The target is a bacterial cupin domain-containing protein.

Target sequence: MALFTAPRIEHGPSVTLEDAVMQLLPETGSVEVQRDTPRREHPTHTHPTDEILFIVKGSITFFAEGIEETCHSGGRLYLPKSTPHSSIAGDEGCLYIIALR

Starting minibinder sequence: NEPPGSLRINIPQDKDAGTLVVIVKEGGEVLAILTGIYNPKKKQWEFSLEIGEVSEKFRRDLEEFFKRNRTAPSLAAARAALRAFLKVVAENQ

A model of the two together, with the target as the first chain:
């Protein structure tokens, strides 16, 4: 059973940046925090590794096979490697964490 | 080439190397670097803090953090200092 069988979003409670980073850090190598400005678009692309994206503040809408969904603070995207996806940040931008798995 | 407000966090995964680094960048410019190095002779973590061009409030908050977090007696305490550093960064974003 793999966490990364298909792209999926889980929703949950808001977590501060520092708590979210510390929660994601002990399991893997690098953790990166990103801030997208309002309405910033990331065109369709893939990654060679599985990723968890965790939303700390604001919102972002993901487009992937079977998903067109807005993820708000506390939301978590499980993104399988080699999955084509694009995104657009919400009207207030989006602060999120990228954790490679 | 990074958007404003981007953070990059490098966390050394090797306790034998004895390093913890957090690099904060905004738009490709370094705002702050927290470096923790384990001193095996003193058996403690020792921090240094580099501060780039930041607002006066952010600088004051970083300096106040550093006054309280010069060393840590254990990895757990060093990670708590890292969390406290991230909180200062978050509050100034």
């Amino acid at each position: 059973m793999a966490l990364f069988t298909a792209p999926r979003i889980e929703h949950g409670p808001s977590v501060t940046l520092e708590d979210a980073v510390m929660q994601l850090l002990p399991e893997t190598g690098s953790v990166e925090v990103q801030r997208d400005t309002p309405r910033r678009e990331h065109p369709t692309h893939t990654h060679p590794t599985d990723e968890i994206l965790f939303i700390v503040k604001g919102s972002i809408t993901f487009f992937a096979e079977g998903i067109e969904e807005t993820c708000h603070s506390g939301g978590r995207l499980y993104l399988p490697k080699s999955t084509p996806h694009s995104s657009i940040a919400g009207d207030e931008g989006c602060l999120y964490i990228i954790a490679l798995r | 080439n990074e958007p404003p407000g981007s953070l990059r966090i490098n966390i050394p995964q090797d306790k034998d190397a004895g390093t913890l680094v957090v690099i904060v960048k905004e738009g490709g410019e370094v705002l702050a670097i927290l470096t923790g190095i384990y001193n095996p002779k003193k058996k403690q973590w020792e921090f240094s803090l580099e501060i780039g061009e930041v607002s006066e409030k952010f600088r004051r908050d970083l300096e106040e953090f550093f006054k309280r977090n010069r060393t840590a007696p254990s990895l757990a305490a060093a990670r708590a200092a890292l969390r406290a550093f991230l909180k200062v960064v978050a509050e100034n974003q």

Every structure here, and every gain, loss or lack of change in binding, is a computational estimate rather than a measurement.

Q: Round 1 swaps L to F at position 75, in the binder's second helix, where leucine has no steady target contact. What happens?

A: The swap is predicted to diminish binding. F75 finds no partner either. The pose shifts, with binder V21 and I23 making backbone hydrogen bonds to target V31 while binder I11 loses target L25. The starting design remains the parent sequence, the best so far.

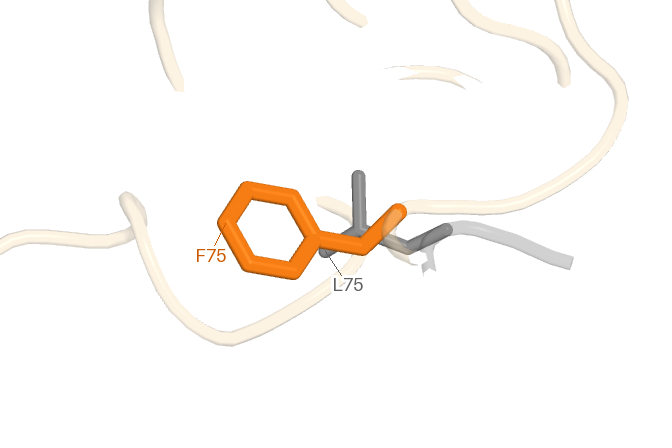
L to F at position 75, with no target residue near enough to draw; close-ups show old side chains gray, new ones orange and target residues blue. Only one of the repeated predictions is pictured each time, with dashes for its possible hydrogen bonds; the text goes by what most predictions agree on, which may be fewer bonds.

Q: Round 2 combines E to A at position 2, a loop residue without steady contact, and L to G at position 82, where helical leucine packs against target M22. How does the pair fare?

A: It is predicted to destabilize the complex greatly. Neither new residue holds a contact, the pose shifts, and binder R79 also loses M22. Glycine plausibly removes packing and weakens the helix, though neither swap is tested alone.

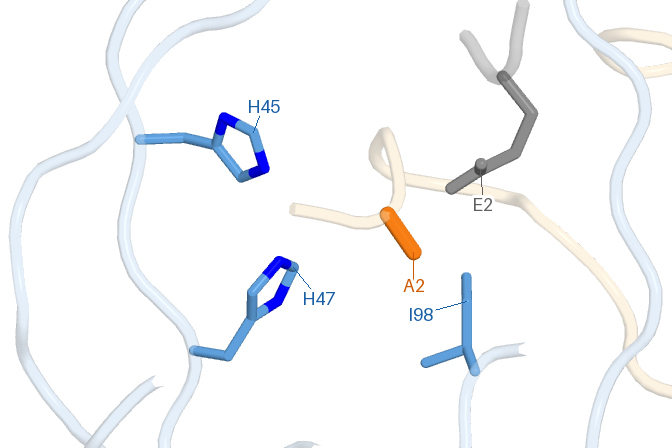
E to A at position 2, with the old binder overlaid on the new pose and target H45, H47 and I98 drawn.

Q: Binder R83, in the second helix, packs against target E18 and M22 and forms a salt bridge with D19. What about R to L at position 83, plus P to I at position 4, a loop site with no steady contact?

A: The pair is predicted to be strongly deleterious. L83 keeps the packing but loses the salt bridge, and I4 gains nothing. Either swap could contribute.

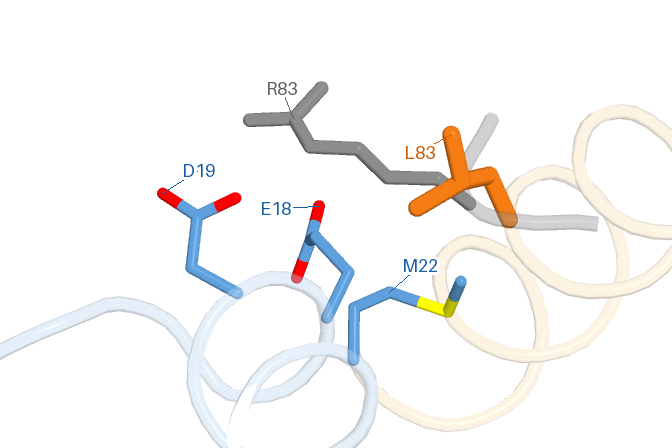
R to L at position 83, with target E18, D19 and M22.

Q: And R to M at position 83 alone, replacing that same D19 partner?

A: This is predicted to diminish binding. Methionine still packs against target E18 and M22, so the missing positive charge is the likely cost.

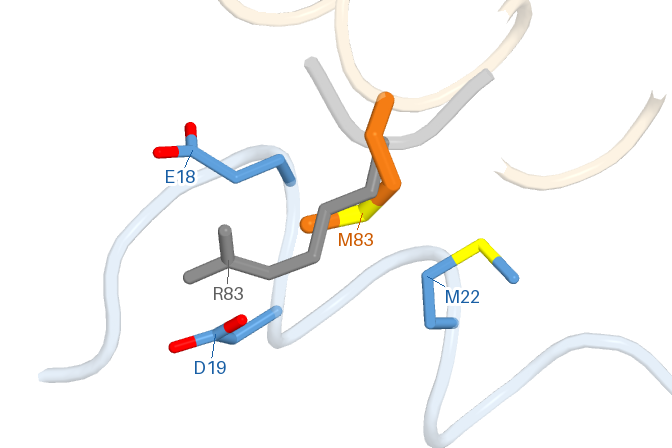
R to M at position 83, with target E18, D19 and M22.

Q: Round 5 makes A to L at position 90, which packs against target L17, and Q to Y at position 93, the binder's end, which grazes target R35. What follows?

A: The result is inferior by the score. L90 keeps L17, while Y93 packs against target V33, R35 and L95 and adds hydrogen bonds. However, the pose shifts and binder I11 trades target L25 for G29, which may offset those gains.

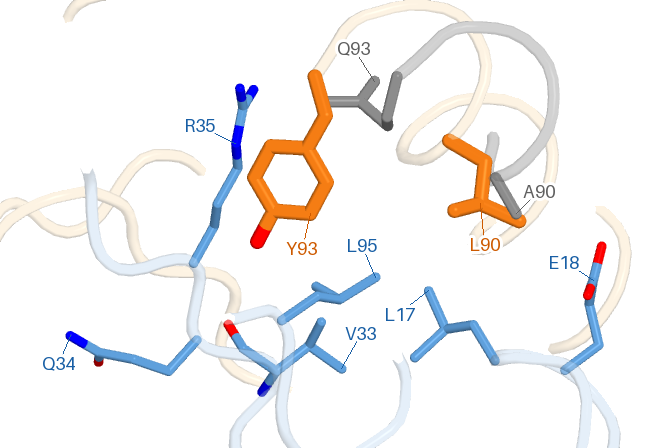
A to L at position 90 and Q to Y at position 93, with target L17, V33, R35 and L95.

Q: Binder K25, in the second strand, has no steady target contact. Does K to R at position 25 matter?

A: It is predicted to boost binding and enters the parent sequence. The arginine makes no steady contact either, but binder I11 gains packing against target V21, so any benefit is probably indirect.

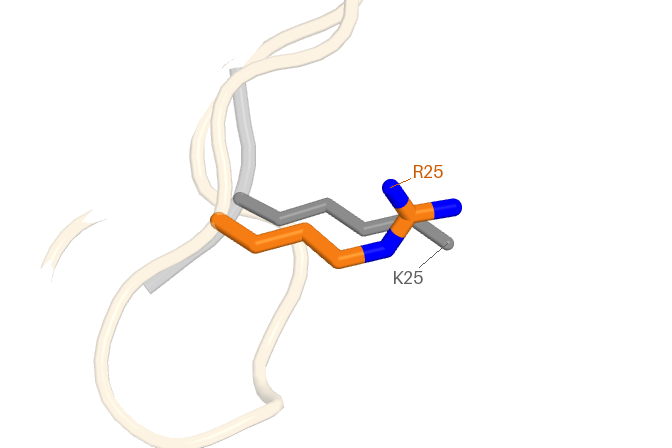
K to R at position 25, with no target residue near enough to draw.

Q: In the binder's first strand, R8 packs and forms a salt bridge with target E32 and hydrogen-bonds to Q34, while N10 brushes V31 and E32. What of R to L at position 8 with N to H at position 10?

A: Together they are predicted to be deleterious. Both pack against E32, and L8 against Q34, but the polar links disappear and binder I11 loses target V21. The cost cannot be assigned to one swap.

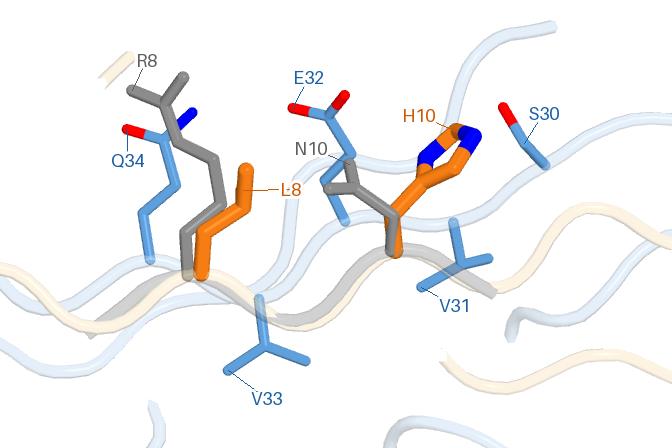
R to L at position 8 and N to H at position 10, with target V31, E32 and Q34.

Q: Round 8 swaps K to D at position 15, a binder loop residue resting against target E27. What does reversing the charge do?

A: It is predicted to diminish binding sharply. D15 has no steady contact, the pose shifts, and binder I11 and Q13 lose contacts too. Repulsion from E27 is a likely cause.

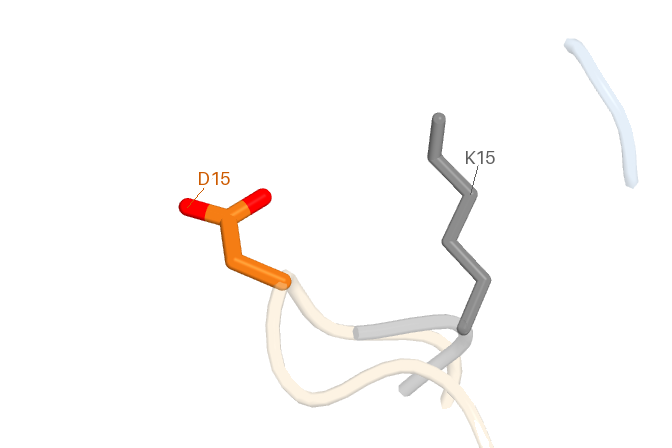
K to D at position 15, with the old binder overlaid on the new pose and no target residue near enough to draw.

Q: What about R to E at position 83, where arginine pairs with target D19?

A: The swap is predicted to destabilize the complex. Glutamate retains packing against target E18 and M22 but puts a negative charge beside D19, probably turning attraction into repulsion.

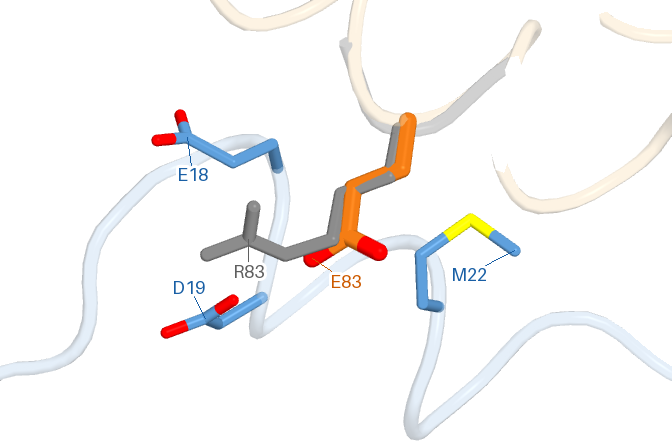
R to E at position 83, with target E18, D19 and M22.

Q: Round 10 pairs R to I at position 83, D19's partner, with S to N at position 6, a loop residue skimming target R35 and T37. How does it compare?

A: It is inferior to the parent sequence by the score. The pose shifts, N6 only grazes target D36 and R40, and I83 packs without the salt bridge. That loss fits the other swaps at 83, although N6 may contribute.

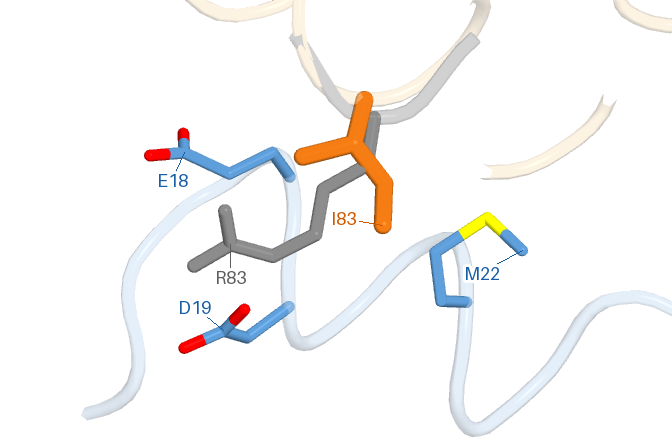
R to I at position 83, with target E18, D19 and M22.

Q: What does R to L at position 8 do alone, replacing the arginine that engages target E32 and Q34?

A: It is predicted to be severely deleterious. The binder adopts a different pose, with L8 merely brushing target G29. Leucine may anchor this polar patch poorly, but the rearrangement obscures the cause.

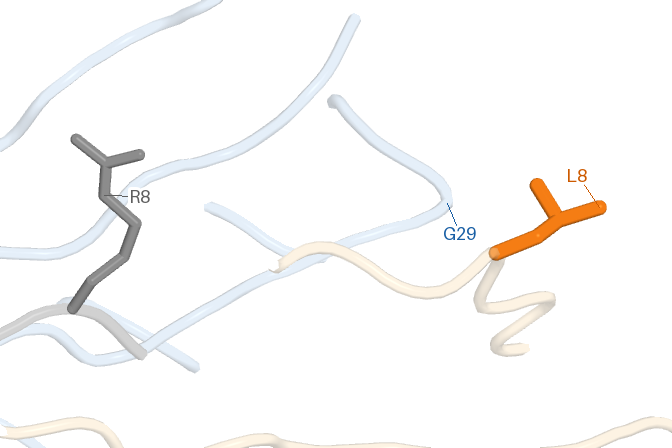
R to L at position 8, with the old binder overlaid on the new pose and target G29 drawn.

Q: Round 12 repeats L to F at position 75, now with binder R25 present. The leucine still lacks a steady contact. What is the outcome?

A: This time the swap is predicted to stabilize the complex, and the parent sequence takes it up. F75 packs against target E27, while binder Q13 hydrogen-bonds to E27's backbone and binder D14 to target T28. The larger ring may help seat this target loop. Evidently a swap's predicted effect can depend on the surrounding sequence.

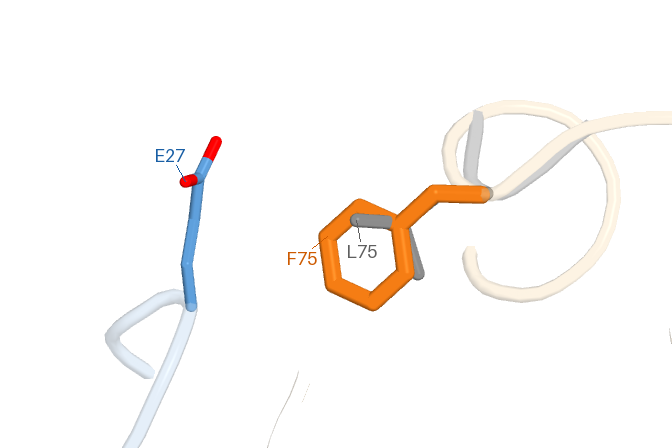
L to F at position 75, with target E27.

Q: Binder I9 packs against target V33 and pairs with its backbone. What comes of I to L at position 9?

A: A large loss of binding is predicted. L9 holds no contact, binder G5 and L7 lose target R35, and binder V21, I23 and R25 pair with the target strand instead. Isoleucine, branched near the backbone, favors strands and may keep the original pairing in place.

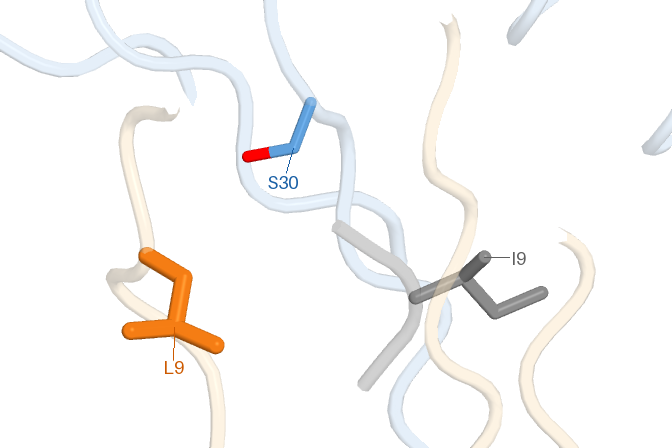
I to L at position 9, with the old binder overlaid on the new pose and target S30 drawn.

Q: Round 14 makes P to V at position 12 and Q to L at position 13, in the first strand. P12 grazes target G29 and S30; Q13 packs against L25 and E27 and hydrogen-bonds to the backbones of P26, E27 and G29. How do they fare?

A: The pair is superior by the score and joins the parent sequence. V12 packs against S30, and L13 keeps the packing and G29 pairing while losing the side-chain hydrogen bonds. Binder K15 gains a backbone hydrogen bond to target T28. Valine may suit the strand better than proline, and leucine may suit L25, but their contributions cannot be separated.

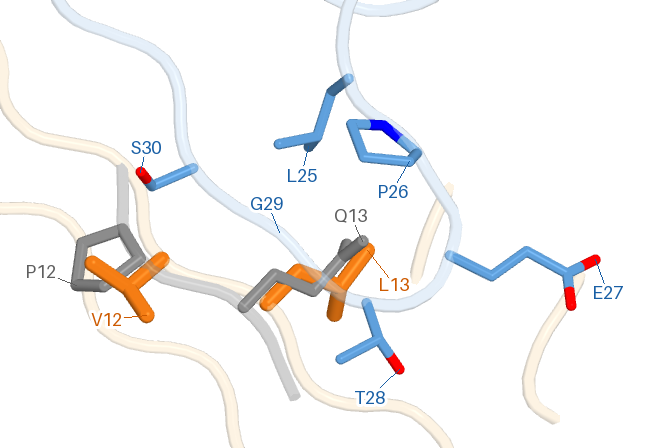
P to V at position 12 and Q to L at position 13, with target L25, E27, G29 and S30.

Q: Binder K15 now packs and forms a salt bridge with target E27, and its backbone bonds to E27 and T28. What about K to H at position 15?

A: This is predicted to be neutral, so lysine stays. Histidine preserves the packing and backbone bonds, and its hydrogen bond to E27 may stand in for the salt bridge.

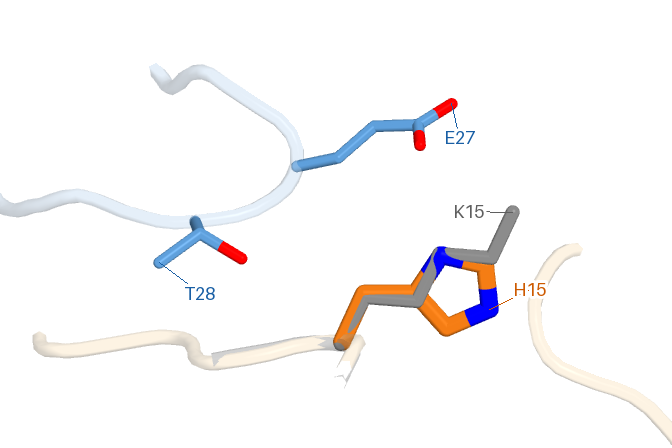
K to H at position 15, with target E27 and T28.

Q: Round 16 combines R to N at position 8, the salt-bridge partner of target E32, with R to K at position 70, a loop site without steady contact. What changes?

A: Predicted binding is about the same, and neither swap is kept. N8 packs against E32 and hydrogen-bonds to it and Q34, K70 stays out of contact, and binder E2 gains a salt bridge with target R40. These gains may balance the lost charge pair.

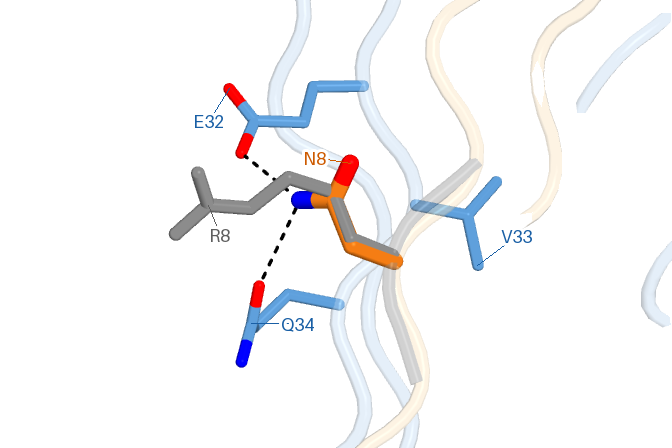
R to N at position 8, with target E32, V33 and Q34.

Q: And R to F at position 8, again replacing E32's partner?

A: The swap is predicted to be neutral and is not kept. The ring packs against target E32 and Q34, so the salt bridge seems dispensable here. The contacts do not explain why leucine fares poorly in an earlier parent sequence.

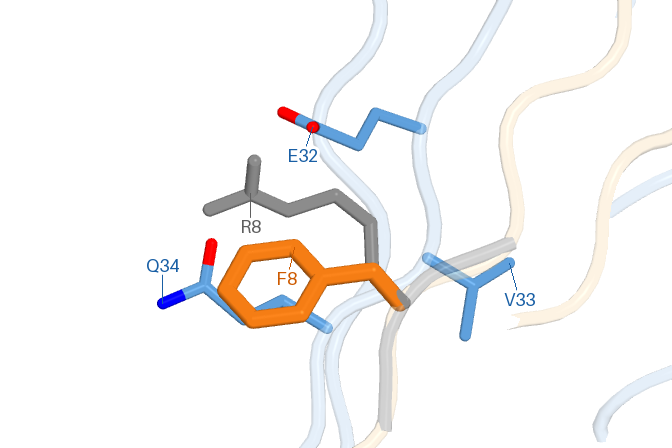
R to F at position 8, with target E32, V33 and Q34.

Q: How does K to Y at position 15 fare, given lysine's links to target E27 and T28?

A: It roughly ties by the score, leaving the parent sequence unchanged. Tyrosine keeps the packing and backbone bonds without a salt bridge. Those contacts, and avoiding a negative charge, probably matter more than being positive.

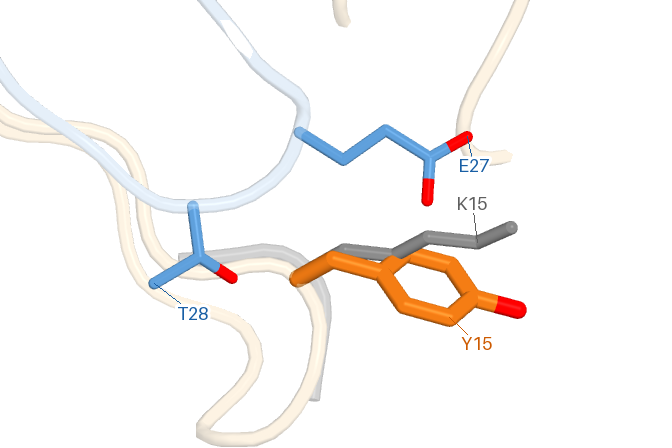
K to Y at position 15, with target E27 and T28.

Q: Round 19 makes L to M at position 86, which packs against target E18 and V21, and A to R at position 90, which touches L17. What results?

A: The pair is predicted to be neutral and is not adopted. M86 adds target L17, and R90 adds packing against T16 and E18 plus a salt bridge with E18. The cost of ordering these flexible side chains may cancel the gains.

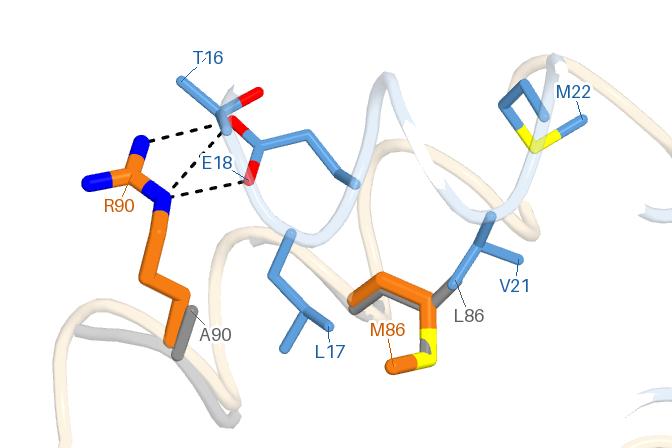
L to M at position 86 and A to R at position 90, with target T16, L17, E18 and V21.

The best design comes from round 14 and carries V12, L13, R25 and F75. It is far superior to the start by the score, with a confidently predicted interface.

Final sequence: NEPPGSLRINIVLDKDAGTLVVIVREGGEVLAILTGIYNPKKKQWEFSLEIGEVSEKFRRDLEEFFKRNRTAPSFAAARAALRAFLKVVAENQ

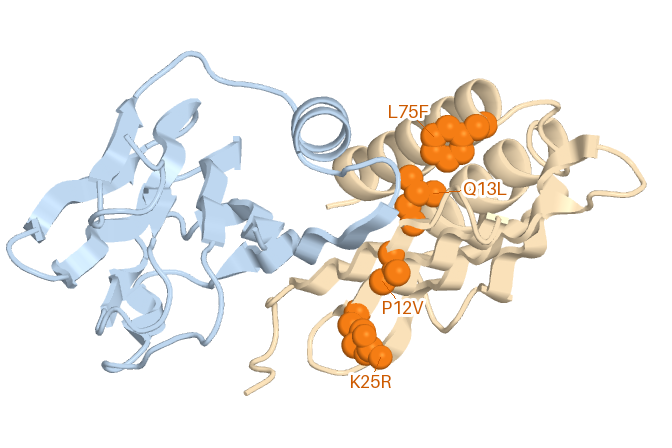
The whole final complex, with the target pale blue, the binder pale orange and side chains that differ from the start as orange spheres.

For this target, the predictions favor a binder strand whose backbone pairs with target G29, V31, V33 and R35. They favor isoleucine at binder position 9, with nonpolar I11, V12 and L13 alongside. Binder position 8 accepts arginine, asparagine or phenylalanine, and position 15 accepts lysine, histidine or tyrosine. Arginine at 25 appears to help indirectly, and with it present, phenylalanine at 75 is favored against target E27.

On the target's helix, the preferred designs place binder L82, L86 and A90 against L17, V21 and M22, with R83 supplying a positive charge to D19. The predictions disfavor replacing that arginine, an acid at 15, leucine at 8 or 9, and probably glycine at 82. Extra contacts alone do not guarantee better predicted binding, especially when the strand pairing moves.